Engineer: The surface this nanobody covers on Paenibacillus cytochrome c is a helical stretch and the loops beside it.

The target sequence: MTGIVLIIAAVLTGCGSSTPLDGPEDVMRIYRTSCLSCHGTELQGRVGEQTNLQQVGNRLSEEDIRTRIEQGGDIMPDFKSKLKPEEIEALAAWLADKH

The starting binder: QVQLQESGGGLVQPGGSLRLSCAASGRTDNILAVSWFRQAPGKEREFVATANVPIGRKFYADSVQGRFTVSRDNAKNTVYLQMNSLKPEDTAVYYCAIIREDPGGIAKEYWGQGTQVTVSS

What meets what?

Analyst: The binder's CDR1 and CDR2 lie against the target helix around R32, T33 and S37, with CDR2 also reaching target P77. CDR3 and framework residues surround target R46. Numbering runs sequentially along each chain, without antibody conventions. All structures and binding outcomes here come from computation, and none is measured.

Engineer: The first trial swaps binder P to Q at position 54 and G to D at position 105. Does it hold the target more tightly?

Analyst: Seemingly not; its predicted grip loosens. In CDR2, P54 rests against target T33, which Q54 only grazes. In CDR3, G105 skims target R32, while D105 forms a salt bridge with it but sits near the similarly negative target E25. Either that repulsion or the lost proline contact may outweigh the bridge.

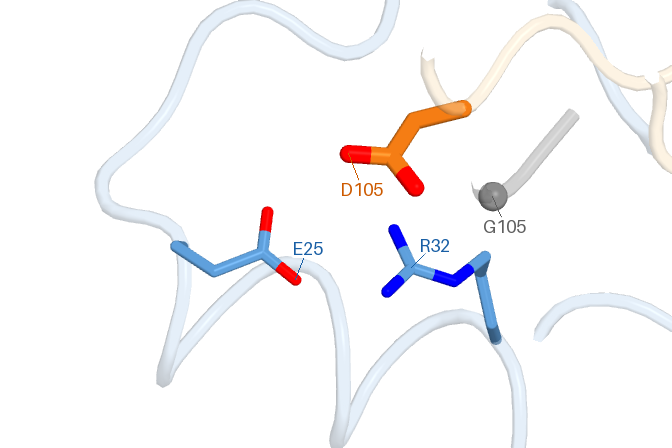
G to D at position 105 near target E25 and R32, with the old side chain gray, the new one orange and target residues blue. In every panel, a dashed line is a polar contact in that particular model; the text counts only contacts that most of the models share.

Engineer: The starting binder remains the working design, then. How would you classify L to F at position 32 with I to L at position 99?

Analyst: Predicted binding is greatly decreased. L32 in CDR1 leans on target R32, and I99 in CDR3 fits against target L36, T41 and R46. The variant has no reliable modelled placement. Extra bulk or shifted branching could spoil the fit, but neither swap can be singled out.

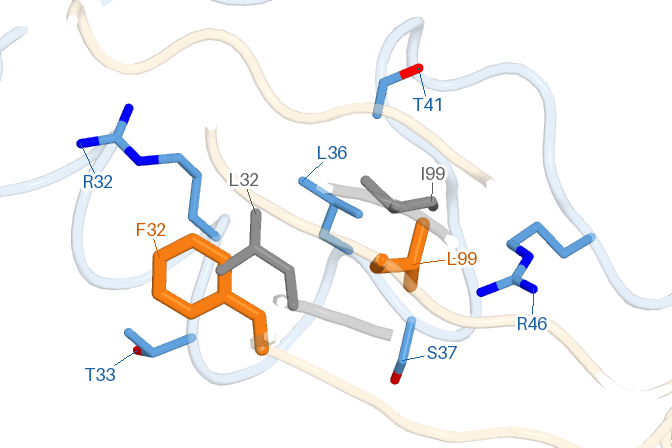
L to F at position 32 and I to L at position 99, with target R32, L36, T41 and R46.

Engineer: Would I to L at position 55 with G to I at position 105 bind better or worse?

Analyst: Neither; the prediction is about the same. CDR2's I55 brushes target T33 and S34, whereas L55 settles against S34 and F79. I105 meets target E25 and R32, with a backbone hydrogen bond to the latter. Binder A107 loses target T41, perhaps offsetting those gains. The working design stays.

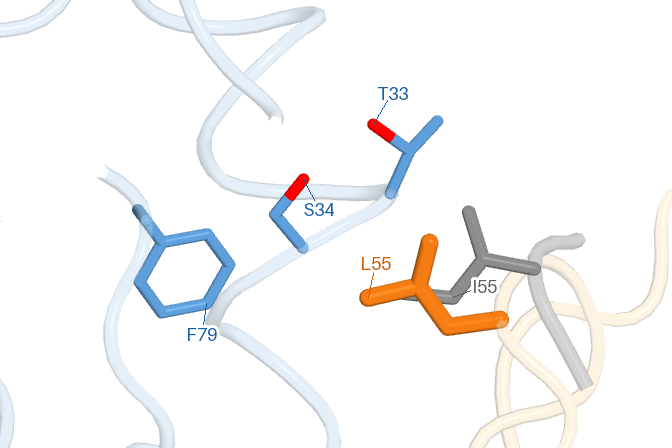
I to L at position 55, with target T33, S34 and F79.

Engineer: Does R to F at position 57 compromise binding?

Analyst: No, it's a predicted improvement, and it enters the working design. In CDR2, R57 lies against target P77 and K82, putting two positive charges together. F57 sits against target C38 instead, while binder I55 gains target S34 and binder F59 gains target V47 and I75. Relieving the repulsion probably helps, and an uncharged ring may let the loop seat better.

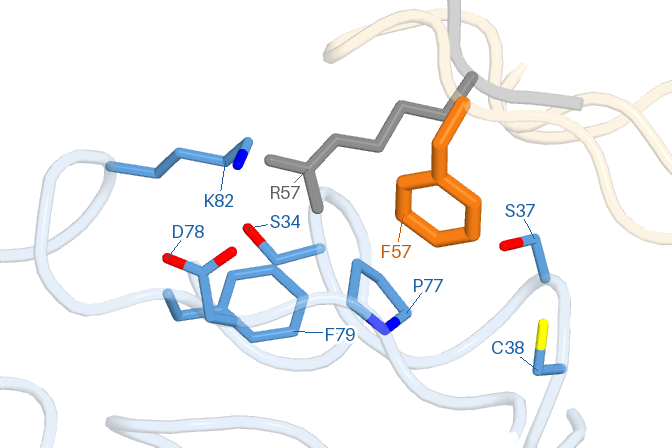
R to F at position 57, with target C38, P77 and K82.

Engineer: Would T to S at position 50 with G to K at position 105 bind any differently?

Analyst: Yes, more weakly in the prediction, so both are dropped. In this comparison, CDR2's T50 lightly touches target S37, C38 and R46. The smaller S50 misses C38, and binder F57 loses it too. K105 presses closer to target R32 than glycine does, but brings a positive charge. Thinner packing or repulsion could be responsible.

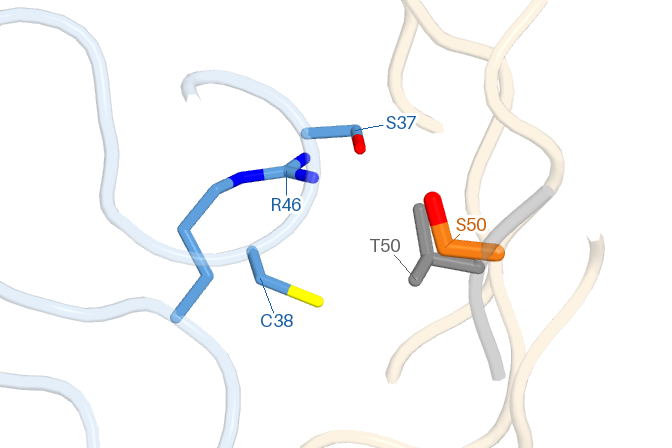
T to S at position 50, with target S37, C38 and R46.

Engineer: Does L to G at position 32 with F to L at position 59 tighten the hold?

Analyst: Seemingly not; the modelled grip loosens sharply. Binder L32 rests here on target L36, while glycine keeps no consistent contact. In CDR2, L59 retains phenylalanine's partners, target V47 and I75. That points toward the lost leucine side chain, though this pair cannot prove it.

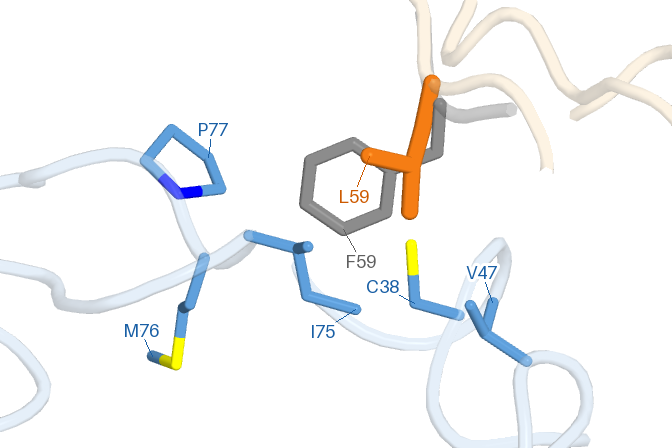
F to L at position 59, with target V47 and I75.

Engineer: How would you classify F to Y at position 57?

Analyst: Predicted binding is essentially unchanged. The ring trades target C38 for P77, and the tyrosine hydrogen bonds to target K82. Either uncharged aromatic seems to suit this spot, and the added bond brings no clear advantage. F57 stays.

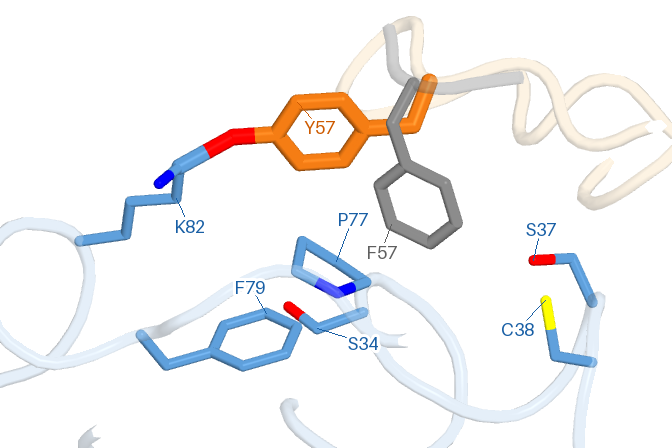
F to Y at position 57, with target C38, P77 and K82.

Engineer: Is P to A at position 54 with F to R at position 57 better or worse than the working design?

Analyst: Far worse, by the prediction. A54 still touches target T33, but R57 leaves target C38 for P77 and again puts positive charge near target K82. Binder F59 also loses target V47. This undoes the earlier gain, and giving up proline's rigidity may add to the cost.

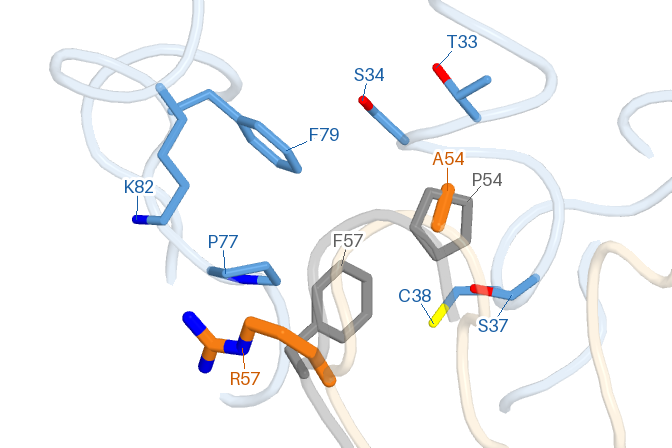
P to A at position 54 and F to R at position 57, with target T33, C38, P77 and K82.

Engineer: Does N to D at position 52 with P to V at position 54 compromise binding?

Analyst: Yes, it severely compromises predicted binding. CDR2's N52 hydrogen bonds to target S37 and the backbone of target T33. D52 keeps only the S37 bond, plausibly because aspartate lacks the amide's hydrogen donor. V54 still meets T33, but binder I55 loses target S34 and binder E101 loses its packing against target R32.

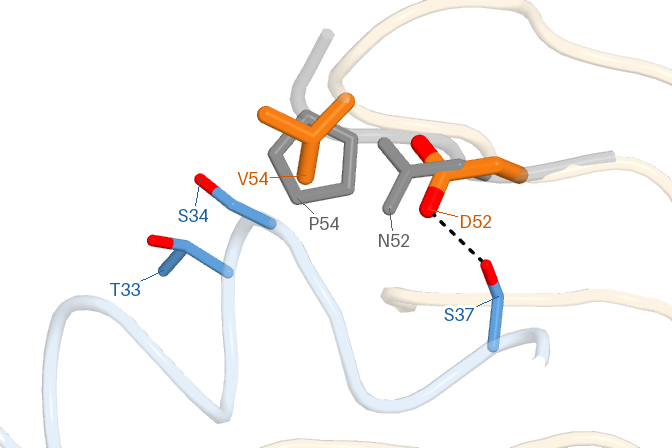
N to D at position 52 and P to V at position 54, with target T33, S34 and S37.

Engineer: Would E to T at position 101 with E to D at position 109 make any difference?

Analyst: Yes, binding is expected to weaken. These CDR3 glutamates form salt bridges with target R32 and R46, respectively. The short, neutral T101 only grazes R32, while D109 keeps its bridge and adds a hydrogen bond to target T41. The missing R32 bridge is the likelier cause.

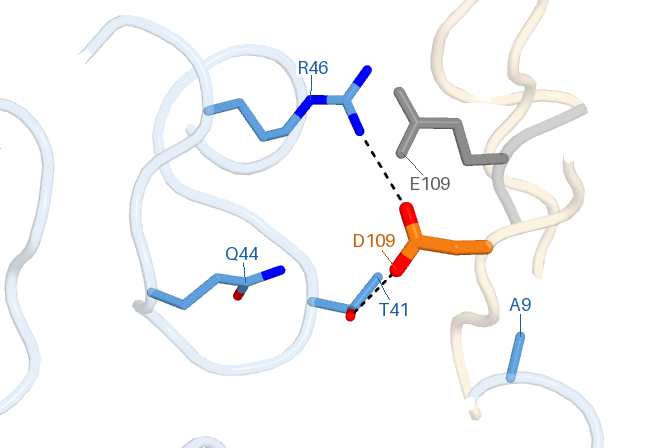
E to D at position 109, with target T41 and R46.

Engineer: Does I to L at position 55 with F to M at position 59 hold on more tightly?

Analyst: Seemingly yes, in the model, and both join the working design. L55 keeps isoleucine's contact with target S34. M59 retains target I75 and exchanges V47 for C38, which binder F57 gives up. Flexible methionine may fit this nonpolar patch better, but the credit cannot be divided.

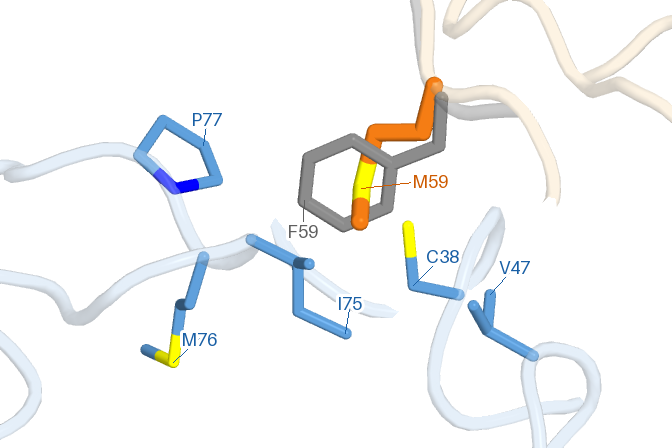
F to M at position 59, with target C38, V47 and I75.

Engineer: How would you classify L to I at position 32 with A to E at position 33?

Analyst: Predicted binding is greatly decreased, and the binder finds no dependable placement. In the working design, L32 lies against target R32 and L36, and CDR1's small A33 against target S37. A long, charged glutamate may not fit there, though isoleucine's different shape could also matter.

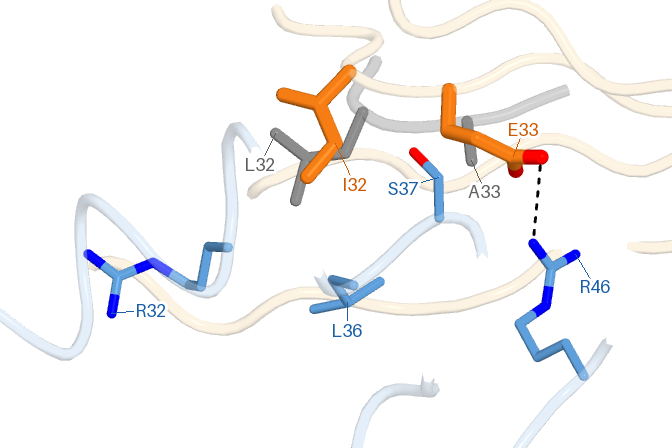
L to I at position 32 and A to E at position 33, with target R32, L36 and S37.

Engineer: Would P to I at position 54 with G to L at position 105 do better or worse?

Analyst: Worse, as modelled. I54 preserves the contact with target T33. G105 now makes a backbone hydrogen bond to target R32, whereas L105 merely skims target E25 and R32. Losing that bond or proline's constraint on the loop might explain the drop.

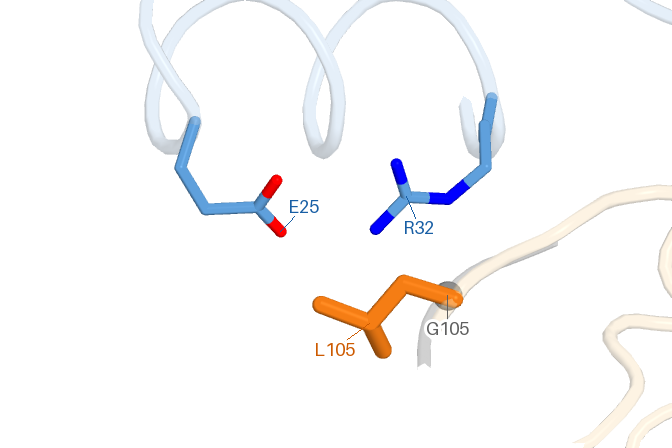
G to L at position 105, with target E25 and R32.

Engineer: Does N to D at position 52 with P to I at position 54 compromise binding?

Analyst: Yes, heavily, in the prediction. D52 again keeps target S37 but loses the bond to the target T33 backbone. I54 still touches T33, and binder F57 regains target C38. Both trials with D52 fall steeply, which suggests the amide matters, although both also replace P54.

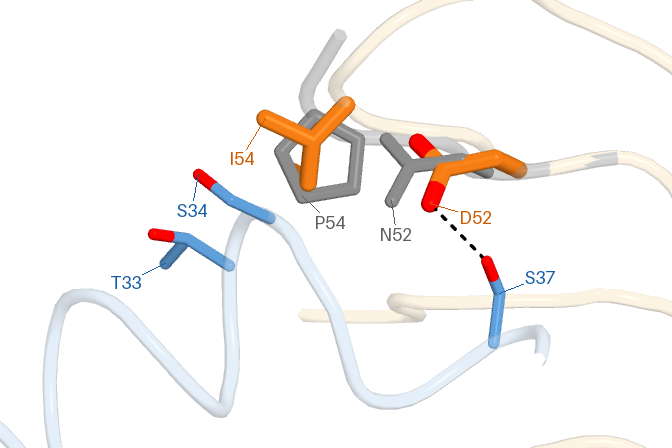
N to D at position 52 and P to I at position 54, with target T33, S34 and S37.

Engineer: Would G to S at position 105 alone bind any differently?

Analyst: No, essentially no differently in the model. S105 loses the backbone hydrogen bond to target R32 and only brushes target E25 and R32. That bond therefore looks dispensable, so its loss is an unlikely explanation for the L105 result. G105 stays.

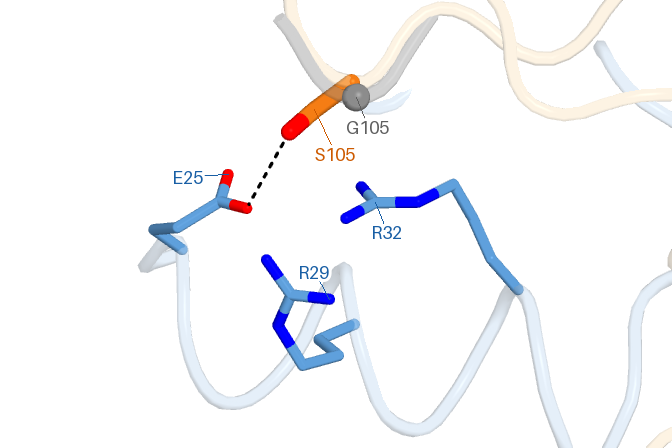
G to S at position 105, with target E25, R29 and R32.

Engineer: Does T to V at position 50 with M to I at position 59 grip more tightly?

Analyst: Seemingly yes; predicted binding improves, and both are kept. T50 hydrogen bonds here to target R46, while the similarly shaped but nonpolar V50 nestles against target S37. I59 keeps target I75 and lets go of C38. Compact hydrophobic side chains may fit well, but the contacts alone don't explain the gain.

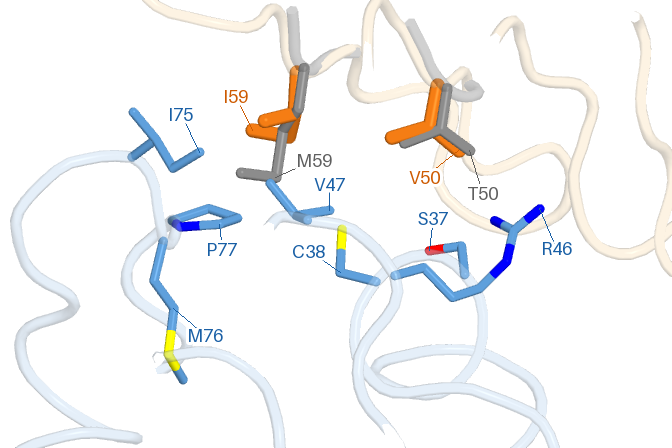
T to V at position 50 and M to I at position 59, with target S37, C38, R46 and I75.

Engineer: Which design comes out best overall?

Analyst: That one, carrying V50, L55, F57 and I59, all in CDR2. Its predicted binding is far better than the start's, and its interface is modelled with confidence.

The final binder: QVQLQESGGGLVQPGGSLRLSCAASGRTDNILAVSWFRQAPGKEREFVAVANVPLGFKIYADSVQGRFTVSRDNAKNTVYLQMNSLKPEDTAVYYCAIIREDPGGIAKEYWGQGTQVTVSS

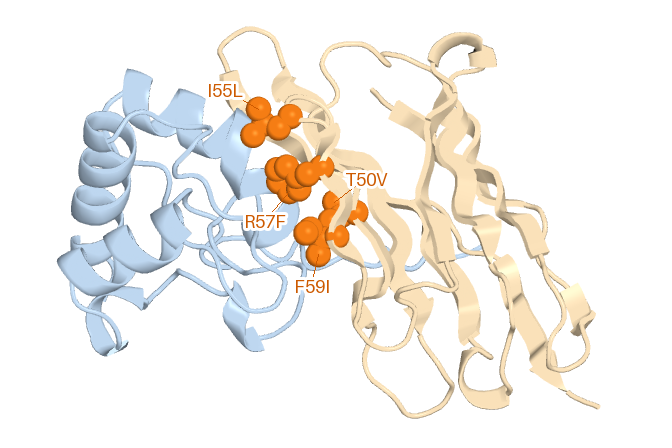
The whole final complex, with the target pale blue, the binder pale orange and side chains that differ from the start as orange spheres.

Engineer: What does this target want from a binder?

Analyst: The predictions favor acidic partners for its arginines: binder E101 for target R32 and E109 for target R46, which binder S35, F37 and F47 also surround. Along the target helix, they favor keeping binder L32, a small A33, the N52 amide, P54 and I99, though that evidence comes from paired swaps.

In CDR2, they favor nonpolar side chains: V50 against target S37, L55 against target S34, I59 against target I75, and an uncharged aromatic at 57 by target P77 and F79. Binder position 105 accepts glycine or serine. The clearest thing to avoid is positive charge at binder position 57, near target K82; acidic residues at binder positions 33 and 52 also look risky.